Refining a minibinder against ribonuclease VapC

The target was ribonuclease VapC from a Poribacteria bacterium, a member of a family of RNA-cleaving toxins. The binding site was a mostly helical surface where small and nonpolar side chains lay among charged and polar ones. All structures and outcomes here are model predictions, and experiments might show different effects.

Target sequence: MGVIFLDTSAVVKRYVTEPGSQRVRDLTADSDSHISHVTVVEYVAAVCRQGRSGRLTETQVSAAIGLFRSEAENGYGLLGVTDAVITLAASLAERHAVRGYDAVQIASALSVQAVLAPEPVTLVTADRQMCDVARVEGMSVIDPTAAV

Starting binder, 73 residues: NKLERVKEKKKNAKGFPIPEKATMEVYRKYKSLPESDPKYEKAKELYEAYLSIAANVFDLDPEDVKEYIESLE

In silico complex, binder last:
Amino acid sequence: MGVIFLDTSAVVKRYVTEPGSQRVRDLTADSDSHISHVTVVEYVAAVCRQGRSGRLTETQVSAAIGLFRSEAENGYGLLGVTDAVITLAASLAERHAVRGYDAVQIASALSVQAVLAPEPVTLVTADRQMCDVARVEGMSVIDPTAAV
Amino acid sequence: NKLERVKEKKKNAKGFPIPEKATMEVYRKYKSLPESDPKYEKAKELYEAYLSIAANVFDLDPEDVKEYIESLE
Repeated sequence: MGVIFLDTSAVVKRYVTEPGSQRVRDLTADSDSHISHVTVVEYVAAVCRQGRSGRLTETQVSAAIGLFRSEAENGYGLLGVTDAVITLAASLAERHAVRGYDAVQIASALSVQAVLAPEPVTLVTADRQMCDVARVEGMSVIDPTAAV
Repeated sequence: NKLERVKEKKKNAKGFPIPEKATMEVYRKYKSLPESDPKYEKAKELYEAYLSIAANVFDLDPEDVKEYIESLE
């Protein structure tokens, strides 16, 4: 397969069964998977939010966090939030109506693509706004919830 | 052989090893508790949640993952 970058919405689908989970699991089985270092924080927050809403039990939250942390150490390519990434993210936020963390995620994905050029990198996200922005910026995108 | 299927998935998972260490730690904690311990049921539930998620991530049967993890003891 190829190289993918997963935003937080996609990472949640690997560990929490919901629409698009099988697609994300298939992609990560076949691709070199990358995430931003901020995803370590965003994922925990997202899973805990599902615990507070009652969608996940306390033990399900604990297991989802524990397994993700194990794979953050031994599976994902982890991209640091460098000054270059921040500069690009600020530029994206100026050009598009995106949230700061979304801008950091897209900037990180574009940075992996730039480092690995000419190897293409695909952004995996279930967030429609992120799909639109990434496409405008010239990046291939897969929405794991989209009909095939 | 169920153990061979789990081992094959482990070898074929690109960049992602089955999380043996994390799952074994939870298993050992669960087994260290007597059934009379008030924490026993939560520890069992946590181990079962680890097995279920790992099985889903690797497209395996939770029972096969369970047999694999417990064979490592």

In the starting model, the binder's Tyr50, Ile53 and Val57, on helix 3, covered a target patch that included Tyr15, Ala63, Ala64 and Leu67. Binder Phe16, on helix 2, lay among the target's Arg14, Ser33, Glu71, Gly75 and Tyr76. Each design was made from, and compared with, the best one so far, called the incumbent. Edits always refer to the binder.

The first design, F16L/E45L/Y50F, was predicted to destabilize the complex. On helix 2, Leu16 lost the phenylalanine's contact with target Glu71 but gained a backbone hydrogen bond to Thr28. On helix 3, Leu45 only grazed target Thr59, against which the glutamate had rested, while Phe50 kept Ala63 and Leu67 and added Gly66. With gains and losses mixed, no single edit could be blamed.

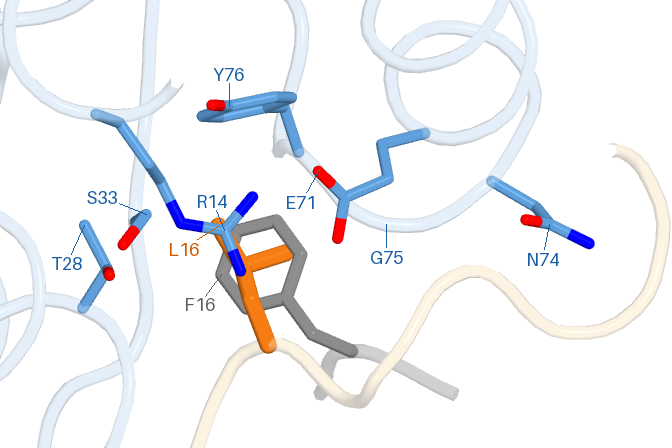
F16L beside target Arg14, Thr28, Glu71 and Tyr76, with the old side chain gray, the new one orange and target residues blue. Each close-up shows one of several predicted models, with close polar atoms joined by dashes; the text goes by what most predictions agree on, which may be fewer bonds.

A22F/E45Q/F58M was computed to be strongly unfavorable. Before the edits, Ala22 on helix 2 had skimmed target Ser70, while on helix 3 Glu45 had met Thr59 and Phe58 had brushed Arg14 and Glu71. The variant could not be placed reliably on the target, so there were no new contacts to explain the result.

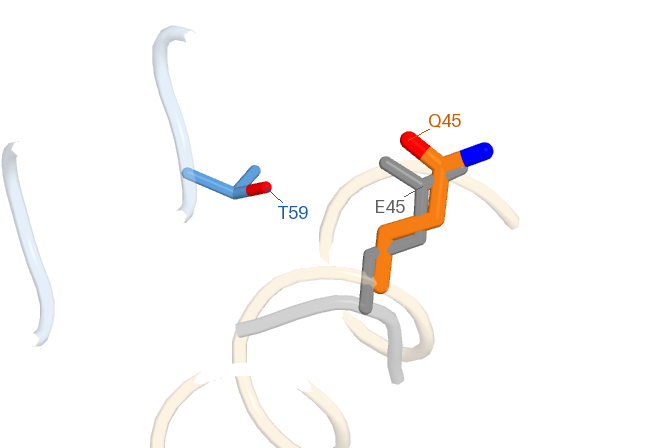
E45Q and target Thr59.

P17D/Y30W/K39E was expected to enhance affinity and became the incumbent. On helix 2, Pro17 had rested against target Asn74, whereas Asp17 only grazed Glu71. Positions 30 and 39, on helices 2 and 3, had no lasting target contact before or after. The contacts did not explain the gain, which belonged to the three edits as a set.

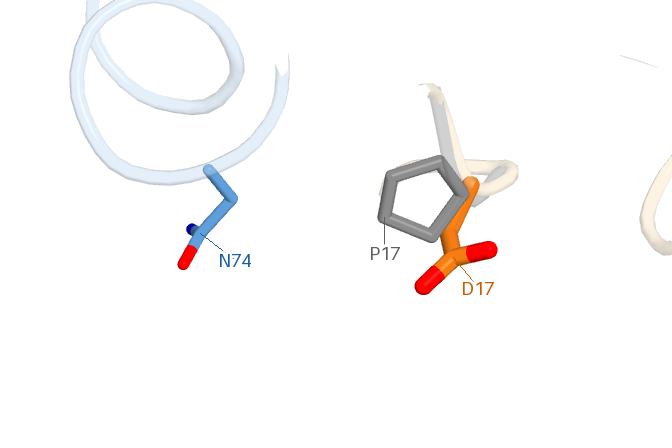
P17D and target Asn74.

For Y50N/I53Y/V57Y, the prediction was a greatly destabilized complex, and no trustworthy binding arrangement emerged. The original helix 3 residues had together covered the target's Arg14, Tyr15, Ala63, Ala64, Gly66 and Leu67. Swapping one ring for a small polar amide and two branched side chains for rings plausibly spoiled the fit to this largely nonpolar patch.

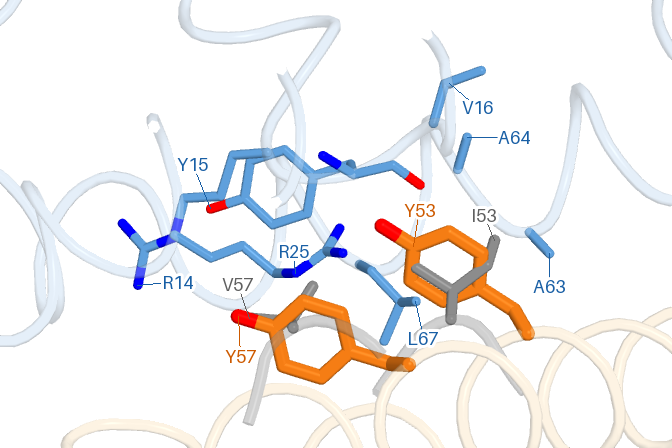
I53Y/V57Y with target Arg14, Tyr15, Ala63, Ala64 and Leu67.

F16I alone was expected to reduce affinity. Isoleucine kept the target's Arg14, Glu71, Gly75 and Tyr76 but no longer reached Ser33. Both side chains are hydrophobic, which suggested that the reach and flat shape of the ring mattered too.

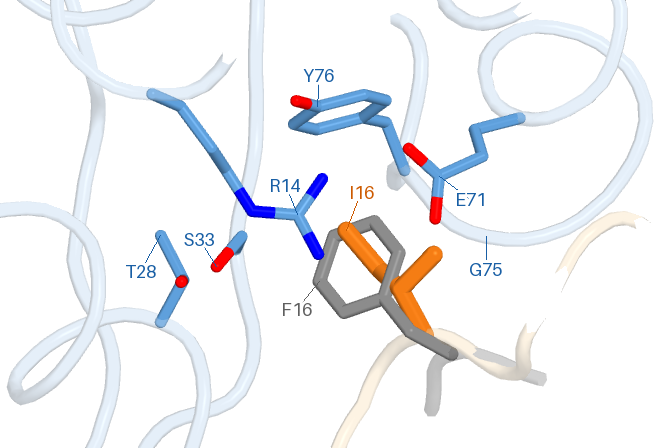
F16I among target Arg14, Ser33, Glu71, Gly75 and Tyr76.

The design K14Y/F16I/P19S was computed to be unfavorable. The binder settled in a different position, leaving Ile16 without a stable partner. In the loop before helix 2, Lys14 had formed a salt bridge with target Asp32 and a backbone hydrogen bond with Ala29, but the uncharged Tyr14 merely brushed Asn74 and Gly75. Ser19, on helix 2, only skimmed target Ser70 and Leu67, the leucine on which the proline had rested. Since F16I had already fared worse alone, the cost of the other edits was unclear.

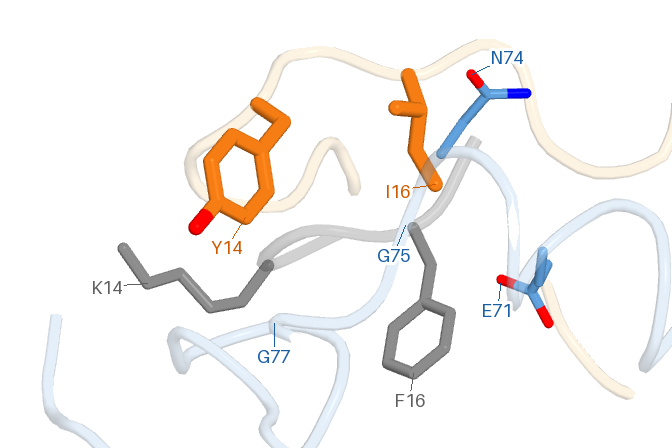
K14Y/F16I near target Glu71, Asn74 and Gly75, with the old binder laid onto the new pose.

With F16E, the complex was predicted to be destabilized. The binder again moved, Glu16 made only slight contact with target Asn74, and binder Lys14 lost the target's Met1 and Asp30. A carboxylate is costly to remove from water, and probably made a poor substitute for a ring lying beside the target's acidic Glu71.

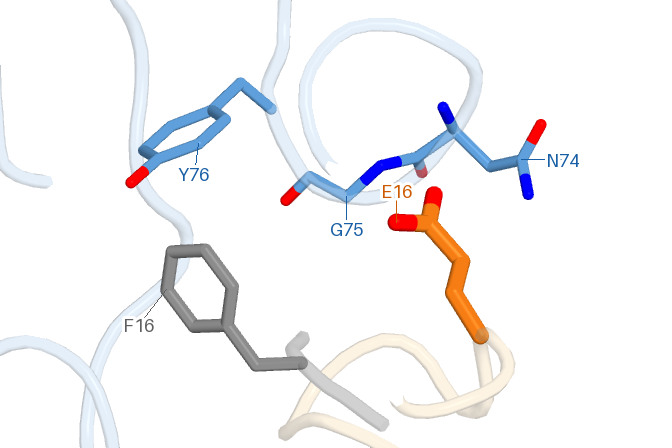
F16E near target Asn74, Gly75 and Tyr76, with the old binder laid onto the new pose.

I53L, on helix 3, was expected to reduce affinity. Leucine met the same target residues as isoleucine, namely Tyr15, Ala63, Ala64 and Leu67, and binder Phe16 even gained Thr28. The contacts therefore offered no explanation, though isoleucine's branching nearer the backbone may have fitted the patch more closely.

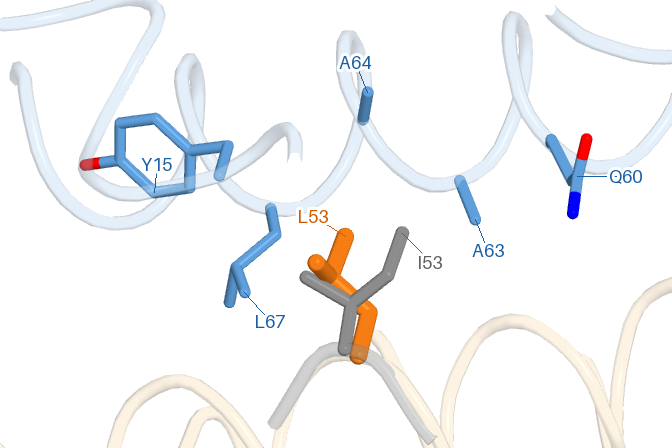
I53L against target Tyr15, Ala63, Ala64 and Leu67.

On its own, V57Y was computed to be highly unfavorable. Yet the tyrosine kept valine's contacts with target Arg14 and Tyr15 and added a hydrogen bond to Glu71, while binder Asn56 gained a backbone hydrogen bond to target Arg25. These additions could not account for the loss. The ring may have been too bulky here, a reading consistent with the earlier design containing Tyr57.

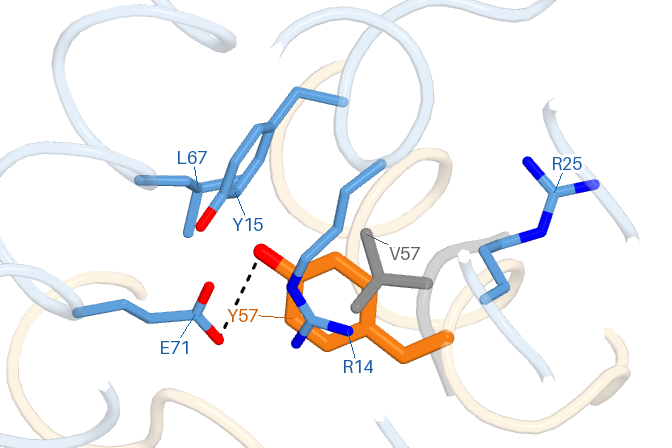
V57Y with target Arg14, Tyr15, Arg25 and Glu71.

L46K, also on helix 3, was predicted to destabilize the complex. Leucine had lain across the target's Thr59, Ser62 and Ala63, and lysine exchanged that packing for a hydrogen bond to Ser62. Because water competes for exposed polar groups, the bond probably could not repay the lost nonpolar contact.

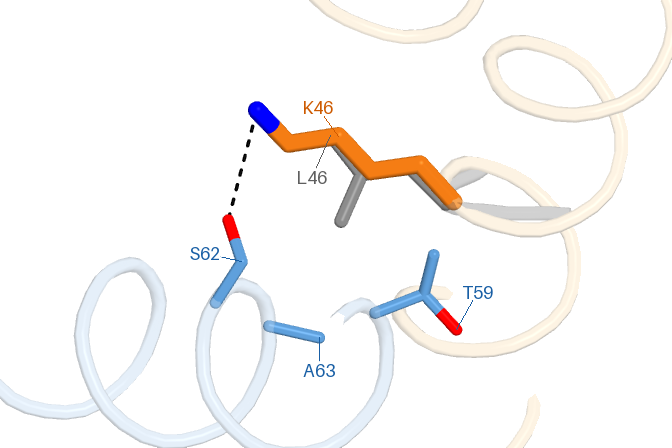
L46K beside target Thr59, Ser62 and Ala63.

D17E left predicted affinity essentially unchanged, and the incumbent stayed. Both acids only grazed target Glu71, so the extra methylene apparently found nothing to engage at this edge of the interface.

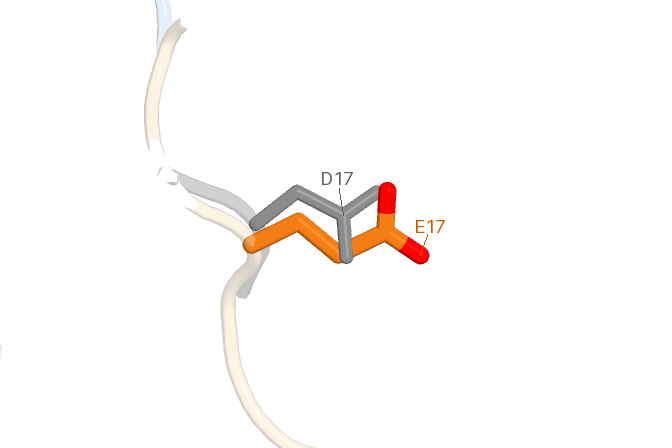
D17E, with no target residue close enough to be drawn.

A54I was predicted to stabilize the complex and was carried forward with P17D/Y30W/K39E. On helix 3, alanine had scarcely reached target Leu67, whereas isoleucine sat firmly against it. The larger nonpolar side chain likely filled spare room beside the leucine, outweighing the contact that binder Val57 lost with target Tyr15.

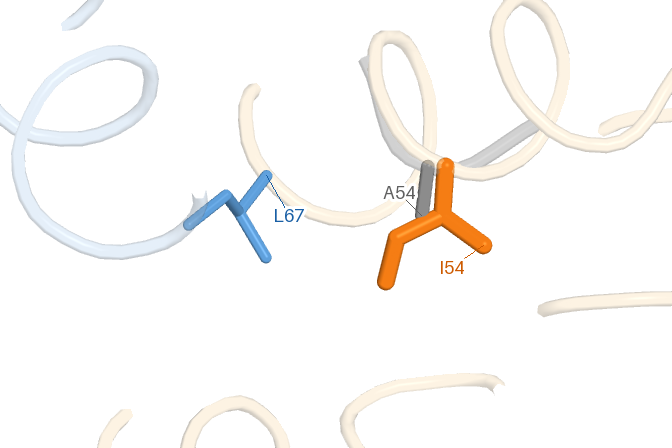
A54I and target Leu67.

N12E, on helix 1, was computed to be about neutral and was not kept. Asparagine and glutamate each just brushed target Ala29, which offered no partner for the new charge.

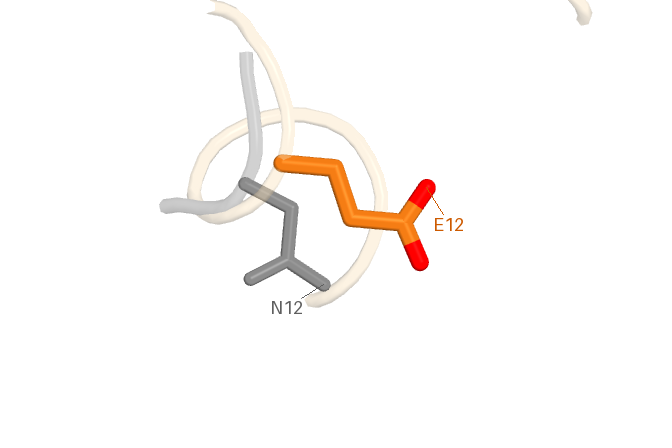
N12E, with no target residue near enough to be drawn.

Affinity was expected to fall with F16Y. Tyrosine retained most of phenylalanine's neighbors and formed a hydrogen bond to the backbone of target Gly75, but lost Glu71. Accommodating the hydroxyl may have displaced the ring. Taken with the isoleucine and glutamate results, this suggested a preference for a plain aromatic ring in this binding arrangement.

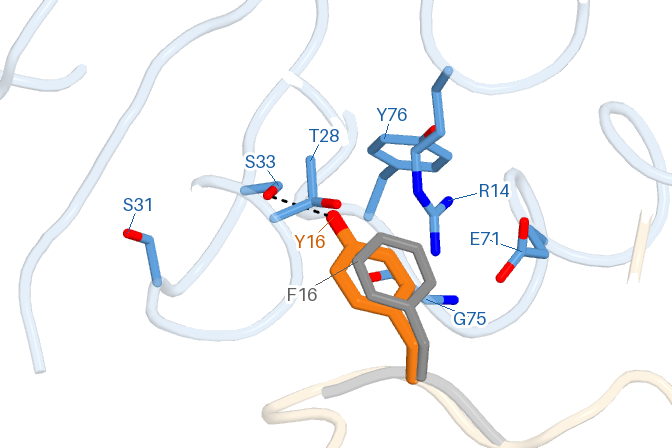
F16Y among target Arg14, Ser33, Glu71, Gly75 and Tyr76.

L46I made little difference to the predicted stability of the complex, so leucine remained. Isoleucine still covered target Thr59 and Ser62, though not Ala63. Set beside the lysine result, this implied that nonpolar character mattered more here than exact shape.

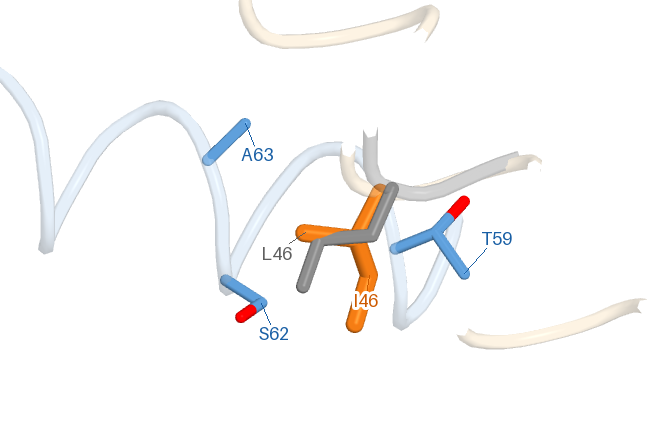
L46I beside target Thr59, Ser62 and Ala63.

A49R was expected to reduce affinity sharply. The alanine, on helix 3, had lightly touched target Thr59 and Ala63, and the arginine variant yielded no dependable model of the complex. A long, charged side chain probably had no room where the two helices approached each other.

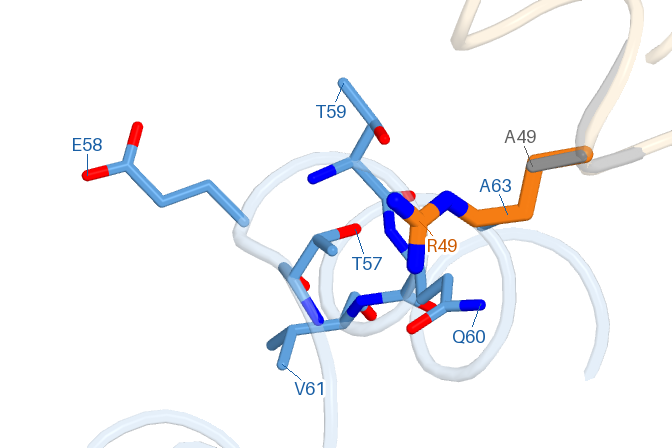
A49R near target Thr59, Gln60 and Ala63, with the variant laid onto the earlier design's pose.

For N56E, the computed effect was negligible, and the incumbent stood. Asparagine, on helix 3, had only skimmed target Thr17 and Arg25, while glutamate made a hydrogen bond to the first and a salt bridge with the second. The cost of shedding water from these groups may have offset what the bonds provided.

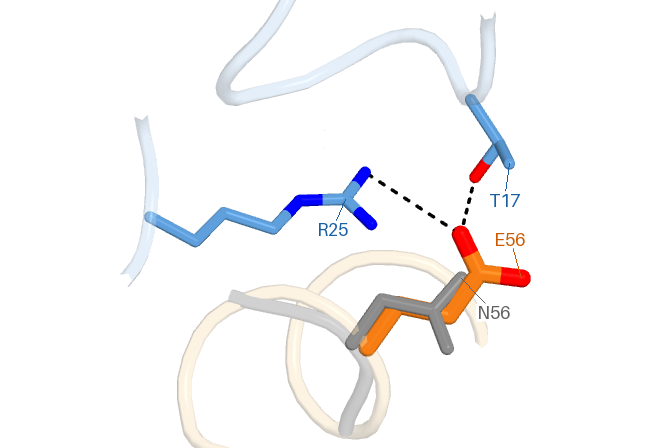
N56E with target Thr17 and Arg25.

P19L was predicted to stabilize the complex greatly, and this design became the incumbent. Leucine kept proline's contact with target Leu67 and extended to Glu71. Next to it, binder Ile18 came to rest on the target's Ser70, Glu71 and Asn74, while binder Phe16 gave up Arg14, Ser33 and Glu71. Replacing a rigid proline with a longer, helix-friendly side chain probably let helix 2 settle more closely on the target helix.

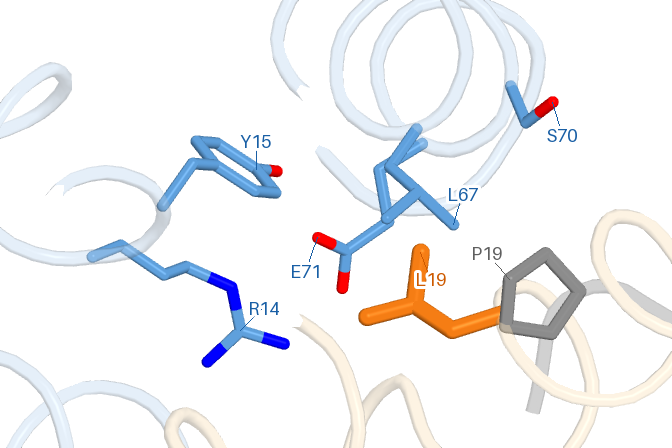
P19L with target Leu67, Ser70 and Glu71.

A22L/E45D/A49F was computed to be very unfavorable, and its placement on the target was too uncertain to interpret. Previously Ala22 had grazed target Leu67 and Ser70, Glu45 had grazed Thr59, and Ala49 had grazed Thr59 and Ala63. Crowding at position 49 would agree with the arginine result, and position 22 had now been enlarged in two poorly faring designs, but this design isolated neither effect.

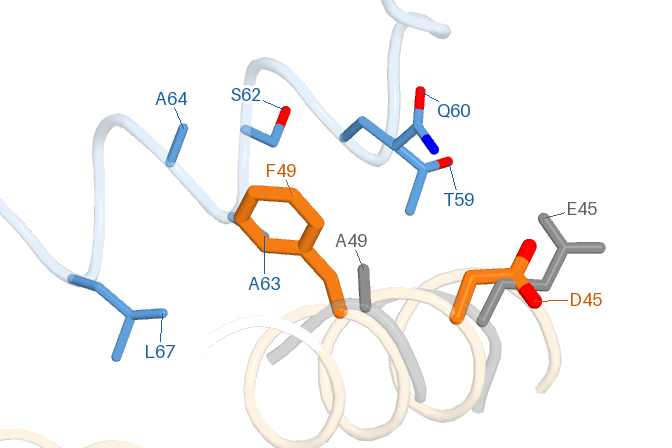
A49F/E45D near target Thr59, Ser62, Ala63 and Leu67, with the variant laid onto the earlier design's pose.

The best design overall carried P17D/P19L/Y30W/K39E/A54I. It was expected to have far higher affinity than the starting binder, and its interface was modelled with confidence.

Final binder: NKLERVKEKKKNAKGFDILEKATMEVYRKWKSLPESDPEYEKAKELYEAYLSIIANVFDLDPEDVKEYIESLE

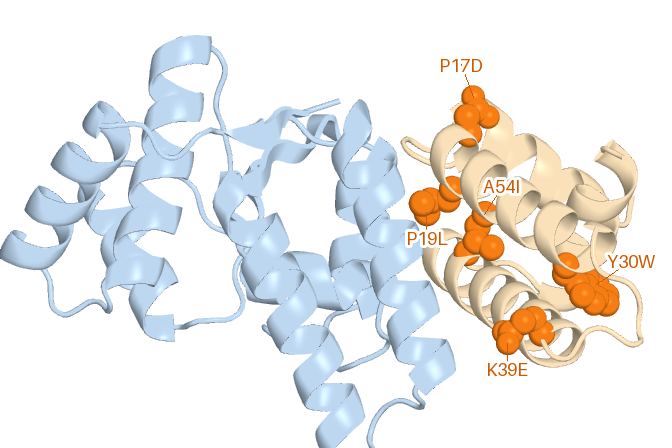
The whole final complex, with the target pale blue, the binder pale orange and the side chains that differ from the start shown as orange spheres.

Against this target, the predictions favored well-fitted nonpolar side chains along the helix bearing Ala63 and Leu67. The binder's Leu19, Tyr50, Ile53 and Ile54 gathered around target Leu67, flanked by Ile18 near Ser70 and Asn74, leucine or isoleucine at 46 near Ser62, and a compact Val57 near Arg14. Binder Lys14 supplied a salt bridge to target Asp32, though it was never edited alone. Phenylalanine was preferred at binder position 16, but all its replacements came before P19L reduced its contacts.

The predictions argued against bulk at binder positions 49 and 57, and more tentatively at 22, against lysine at 46 or glutamate at 16, and against leucine at 53. New hydrogen bonds and salt bridges brought no computed benefit in the designs that gained them. What the predictions favored most clearly was adding aliphatic surface beside target Leu67, at binder positions 19 and 54.